# Designing a minibinder against an AlpA family regulator

This site on an AlpA family phage regulatory protein from Achromobacter poses a problem of mixed chemistry. Its helices present aliphatic side chains, a tyrosine and a threonine, while the adjoining loops mix hydrophobic residues with charged ones. A binder has to cover the nonpolar surface without leaving polar groups buried and unpaired.

Target sequence: MSAEFRIEPVYVDLPTVALITTLAESTIQAMVTRNEFPAPRELSGRRVGYLYAEVVEWAASRPRSTILPPCNTGAKKRRRAPARSAGG

Starting binder, 68 residues: SITQKDLQKIFKNPDKFAKALAEIPGLPESAQKFIKSFEENGHPDNGDLFKVIHENPPVVKKAIDKIS

Modelled complex:
Amino acid sequence: MSAEFRIEPVYVDLPTVALITTLAESTIQAMVTRNEFPAPRELSGRRVGYLYAEVVEWAASRPRSTILPPCNTGAKKRRRAPARSAGG
Amino acid sequence: SITQKDLQKIFKNPDKFAKALAEIPGLPESAQKFIKSFEENGHPDNGDLFKVIHENPPVVKKAIDKIS
Repeated sequence: MSAEFRIEPVYVDLPTVALITTLAESTIQAMVTRNEFPAPRELSGRRVGYLYAEVVEWAASRPRSTILPPCNTGAKKRRRAPARSAGG
Repeated sequence: SITQKDLQKIFKNPDKFAKALAEIPGLPESAQKFIKSFEENGHPDNGDLFKVIHENPPVVKKAIDKIS
């Protein structure tokens, strides 16, 4: 197998991870602490980065959601309101 | 090659990427699947998206240029 395109960076920075995952940077860092997201790697002694392949694997492994966005009930409760999904 | 900035553009606006991709003739099946999944779910399927990116870099690069 010959090398063709190198199609992705080896490492991506936290802002890029946030874009890929649609999560806030602080959320990603908290998930790393909880082992729910791949930990960043040291790059050149001054920088850390996320191994792109690990981010891809994490993102691709997310199950398809059947949960719709919560109802707009922020004034009354912070927990899930009744779902508004239509079955089909 | 696909760069970090390219990835940022894709994931910042996956809807625009999907539309740009759909304008390219001769789309591979993985790209068609990604677009269909996006339309059906109302959001991108990241597995399908990564498959498009990794399997079809020249097509992906063309789509990125259309976003810009």

Every structure and outcome here came from computer prediction, and none from experiment. Each step changed the template, meaning the best binder up to that point, and was compared with it. All changes were made in the binder.

## Step 1: leucine 7 to histidine

Leu7, in the binder's first helix, rested against target Pro9 and Tyr52. The histidine variant ranked worse and could not be placed reliably. A polar ring probably suited this nonpolar spot less well.

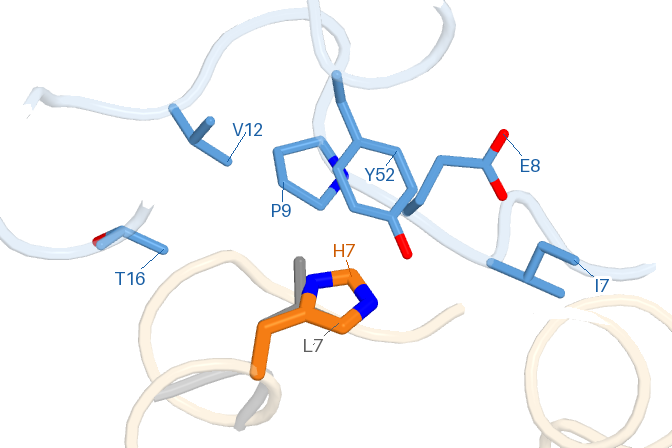
Leucine 7 to histidine, overlaid on the template's pose near target Pro9 and Tyr52, with the old side chain gray, the new one orange and target residues blue. These views use one predicted model apiece and draw its polar contacts as dashes; only those that persist from model to model count as bonds in the text.

## Step 2: glycine 47 to isoleucine

Gly47, in the fourth helix, only grazed target Ala60. Predicted binding was essentially unchanged, and glycine stayed. Isoleucine did lie against Ala60, but that contact apparently added little.

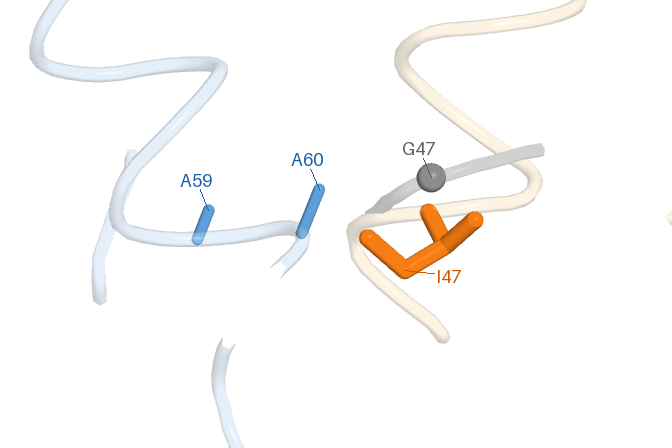
Glycine 47 to isoleucine, beside target Ala59 and Ala60.

## Step 3: glutamine 4 to proline and aspartate 45 to threonine

Gln4, in the first helix, touched target Val12 and hydrogen-bonded to Thr16 and the Asp13 backbone. Asp45, in a loop, formed a salt bridge with target Arg64. The pair underperformed in silico, leaving the pose uncertain. Proline lacks glutamine's side-chain amide and threonine lacks aspartate's charge, so either could have been responsible.

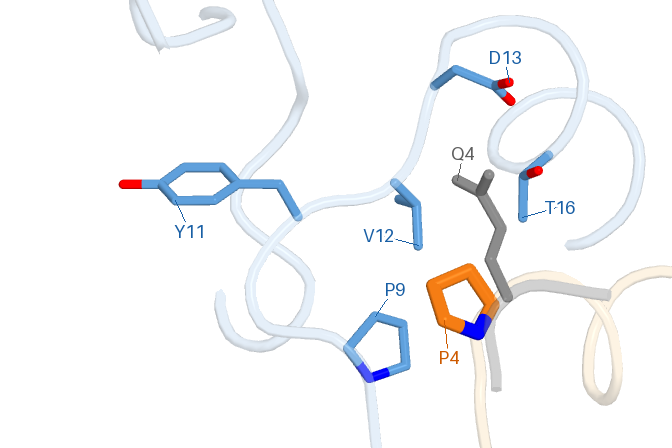
Glutamine 4 to proline, overlaid on the template's pose near target Val12, Asp13 and Thr16.

## Step 4: lysine 12 to glutamate

Lys12, in the first helix, leaned on target Leu19. The variant ranked about level with the template and was not adopted. Glutamate kept the contact, suggesting that charge mattered little in this pose.

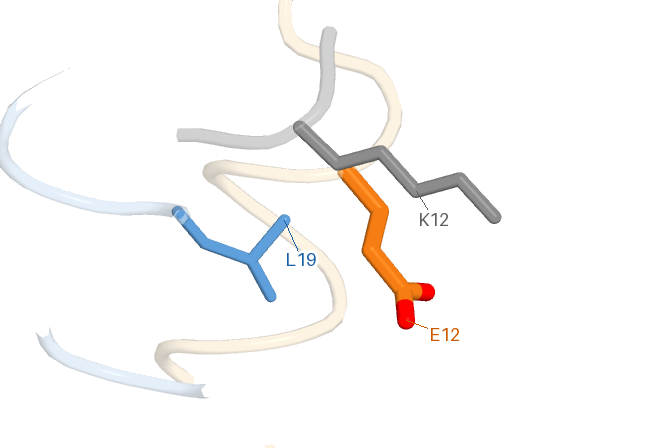
Lysine 12 to glutamate, beside target Leu19.

## Step 5: phenylalanine 50 to alanine

Phe50, in the fourth helix, covered target Ile20, Val56 and Ala59. The alanine variant ranked better and became the template.

The pose shifted, and the backbone of Ala50 hydrogen-bonded to target Tyr52. Binder Asn46 gained a hydrogen bond to the target's Ile20 backbone, and binder Gln4 gained one to target Asp13. Binder His54 reached target Ala53 but lost its contact with Ile7 and its bond to Tyr52, while binder Pro57 left target Phe5. The bulky ring had probably kept the helix from settling into this arrangement.

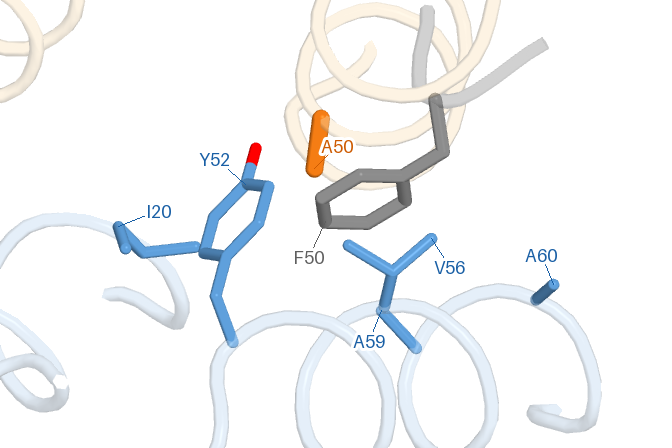
Phenylalanine 50 to alanine, among target Ile20, Tyr52, Val56 and Ala59.

## Step 6: lysine 12 to glutamate

In the new template, Lys12 still lay against target Leu19. This time glutamate ranked far worse, with no dependable pose. The tolerance seen in step 4 evidently did not carry over to the Ala50 design, though the Leu19 contact did not explain why.

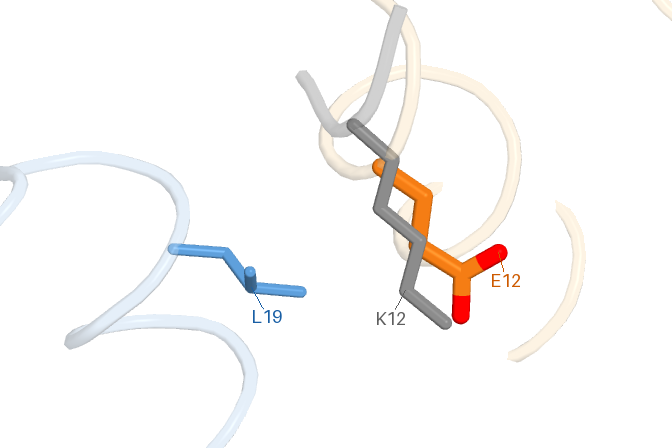
Lysine 12 to glutamate, with target Leu19.

## Step 7: leucine 7 to methionine

Leu7 still sat against target Pro9 and Tyr52. Predicted binding was sharply reduced, and the binder's placement became uncertain. Since both a polar ring and a flexible nonpolar chain had fallen short, leucine's branched shape may have mattered.

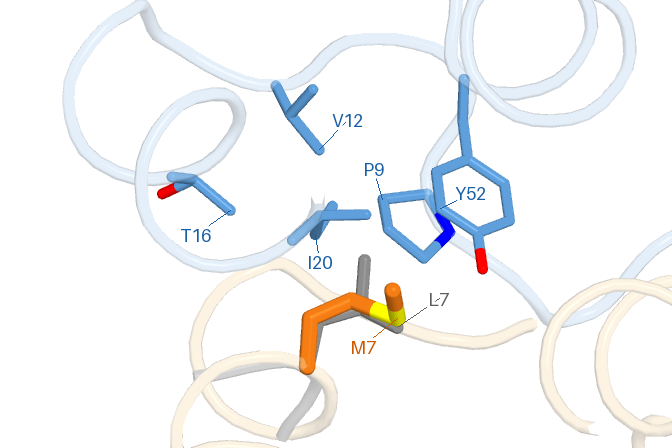
Leucine 7 to methionine, overlaid on the template's pose near target Pro9 and Tyr52.

## Step 8: lysine 12 to methionine

Lys12 had target Leu19 as its partner. Methionine was computed to be strongly unfavorable and yielded no reliable complex. It should suit a leucine neighbor, so lysine probably supplied more than a nonpolar stem.

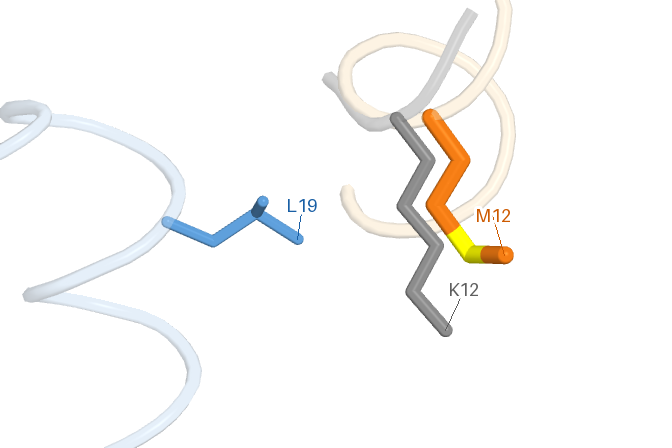
Lysine 12 to methionine, overlaid on the template's pose beside target Leu19.

## Step 9: histidine 54 to leucine

His54, in the fourth helix, hydrogen-bonded to target Glu8 and also touched Ala53 and Val56. The leucine variant outperformed the template in silico and replaced it.

The pose moved again, seating Leu54 against target Tyr52, Ala53 and Val56. The Glu8 bond disappeared, as did the bond binder Gln4 had gained to target Asp13, although the one to that residue's backbone remained. Matching a hydrophobic patch with an aliphatic side chain seemed to outweigh these losses.

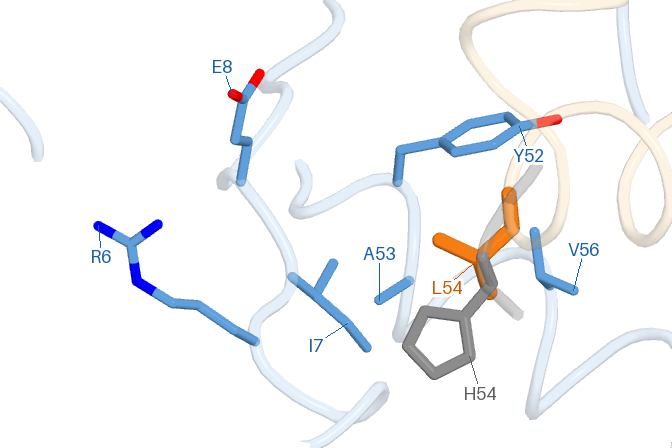
Histidine 54 to leucine, near target Glu8, Tyr52, Ala53 and Val56.

## Step 10: alanine 50 to valine

Ala50 hydrogen-bonded to target Tyr52 through its backbone. Valine ranked far worse, and no trustworthy pose emerged. Even this small branched side chain may have crowded the helix's approach.

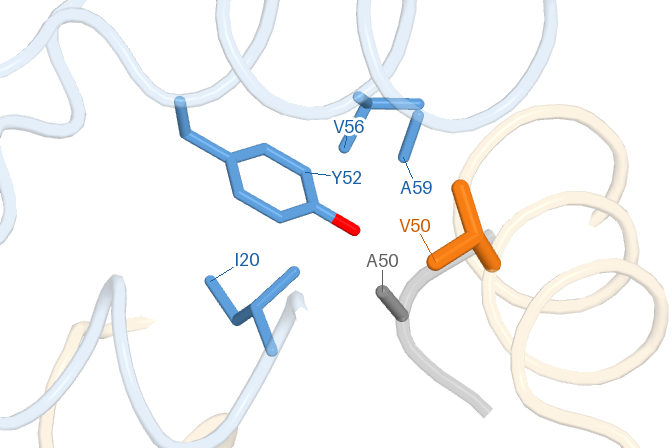
Alanine 50 to valine, near target Ile20, Tyr52 and Val56.

## Step 11: alanine 50 to isoleucine

The template's Ala50 still held its backbone bond to target Tyr52. With isoleucine, the design was predicted to bind much more weakly. Ile50 touched target Ile20 and Val56, as phenylalanine once had, but the Tyr52 bond was gone and binder Leu54 lost target Ala53. The extra bulk probably propped the helix away from the surface.

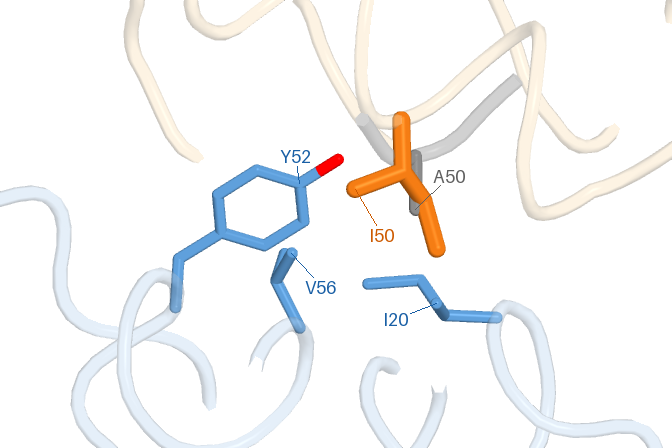
Alanine 50 to isoleucine, among target Ile20, Tyr52 and Val56.

## Step 12: lysine 12 to glutamine

By now Lys12 only brushed target Leu19. Glutamine underperformed badly in silico, without a well-defined pose. So faint a contact could not account for this, and the lost positive charge was one possible cause.

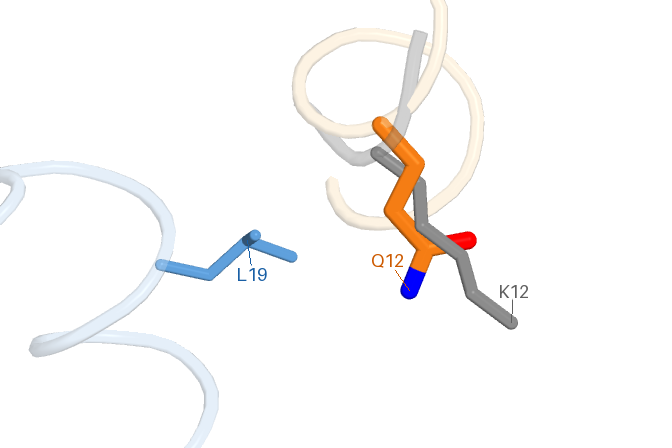
Lysine 12 to glutamine, overlaid on the template's pose beside target Leu19.

## Step 13: histidine 43 to phenylalanine and alanine 50 to leucine

His43, in a loop, had no lasting target contact, while the Ala50 backbone bonded to target Tyr52. Together the changes were computed to be highly unfavorable, and the binder could not be positioned with confidence. Crowding at position 50 would fit the earlier steps, but the two effects were not separated.

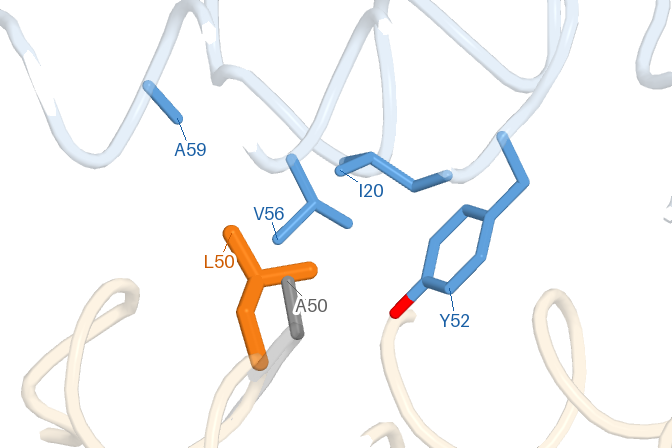
Alanine 50 to leucine, near target Ile20, Tyr52 and Val56.

## Step 14: lysine 12 to glutamate

In this template, now carrying Leu54, Lys12 made only glancing contact with target Leu19. Predicted binding fell steeply, and the pose was again unresolved. Every replacement since step 5 had removed the positive charge, which hinted at an electrostatic role, although no salt bridge to the target was seen.

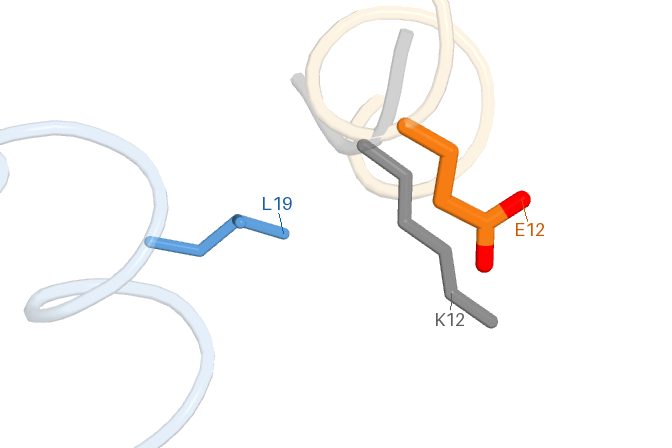
Lysine 12 to glutamate, overlaid on the template's pose beside target Leu19.

## Step 15: glutamine 8 to aspartate

Gln8, in the first helix, lay against target Thr16 and hydrogen-bonded to it. Aspartate ranked far worse and gave no credible placement. The shorter side chain may have failed to reach Thr16, and its charge may have been repelled by target Asp13.

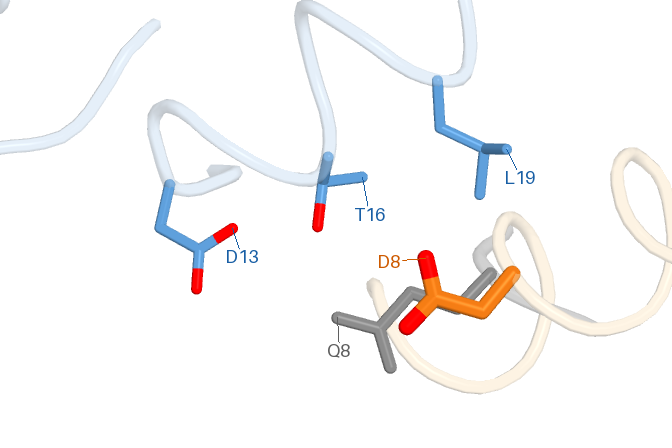
Glutamine 8 to aspartate, overlaid on the template's pose near target Asp13, Thr16 and Leu19.

## Step 16: serine 30 to aspartate and proline 44 to valine

Neither Ser30, in the third helix, nor Pro44, in a loop, touched the target consistently. Predicted binding improved, and both changes entered the template. The new residues also made no stable target contact, so the interface offered no explanation. An effect on the binder's own fold was possible, but neither change could be credited alone.

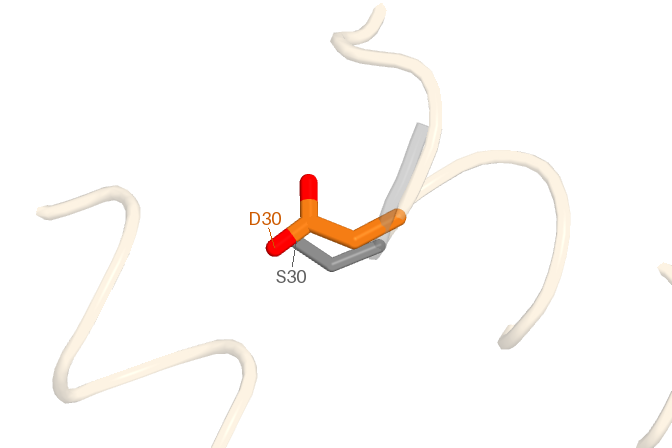
Serine 30 to aspartate, with no target residue near enough to be drawn.

## Step 17: glutamine 4 to arginine

Gln4 nestled against target Val12 and Thr16 and hydrogen-bonded to the Asp13 backbone. The arginine variant was predicted to bind far more weakly, with an uncertain pose. Despite the nearby acid, a long charged side chain probably fitted less well than the compact amide.

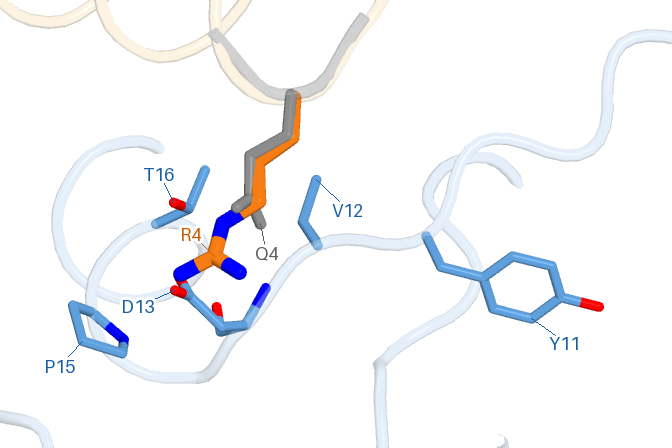
Glutamine 4 to arginine, overlaid on the template's pose near target Val12, Asp13 and Thr16.

## The final design

The best design came from step 16 and carried Asp30, Val44, Ala50 and Leu54. It ranked far better than the start, and its interface was predicted with confidence.

Final sequence: SITQKDLQKIFKNPDKFAKALAEIPGLPEDAQKFIKSFEENGHVDNGDLAKVILENPPVVKKAIDKIS

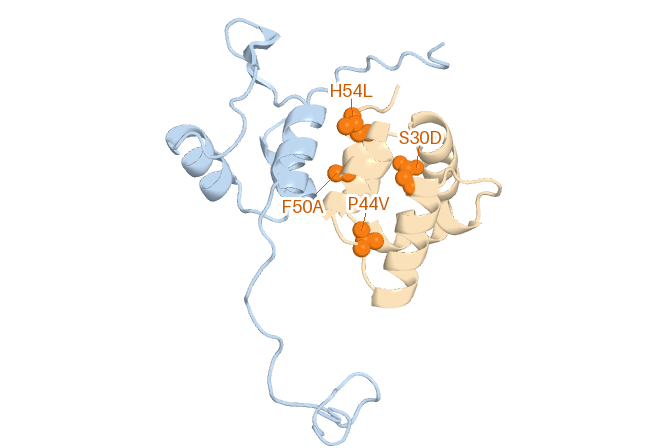
The final complex, with the target pale blue, the binder pale orange and the side chains that differ from the start as orange spheres.

## What the predictions favored

The binder's first and fourth helices carried the modelled interface. In the first, the predictions favored glutamines at positions 4 and 8, hydrogen-bonding to the target's Asp13 backbone and Thr16 respectively, and leucine at 7 against target Tyr52. Binder Phe11 covered target Leu19 and Ile20 but was never varied. Lysine was preferred at 12 once Ala50 was present, for reasons that remained unclear.

In the fourth helix, they favored a small residue at 50, with its backbone bonded to target Tyr52, and an aliphatic leucine at 54 over target Tyr52, Ala53 and Val56. Untested support came from binder Lys51 on target Val56, binder Ile53 on target Tyr52, and hydrogen bonds from binder Asn46 to the target's Ile20 backbone and between binder Glu55 and target Arg6.

The predictions argued against bulk at binder position 50, arginine at 4, histidine or methionine at 7, aspartate at 8, and giving up Lys12 in the later designs. Overall, they favored a close fit of the fourth helix over larger hydrophobic side chains beneath it.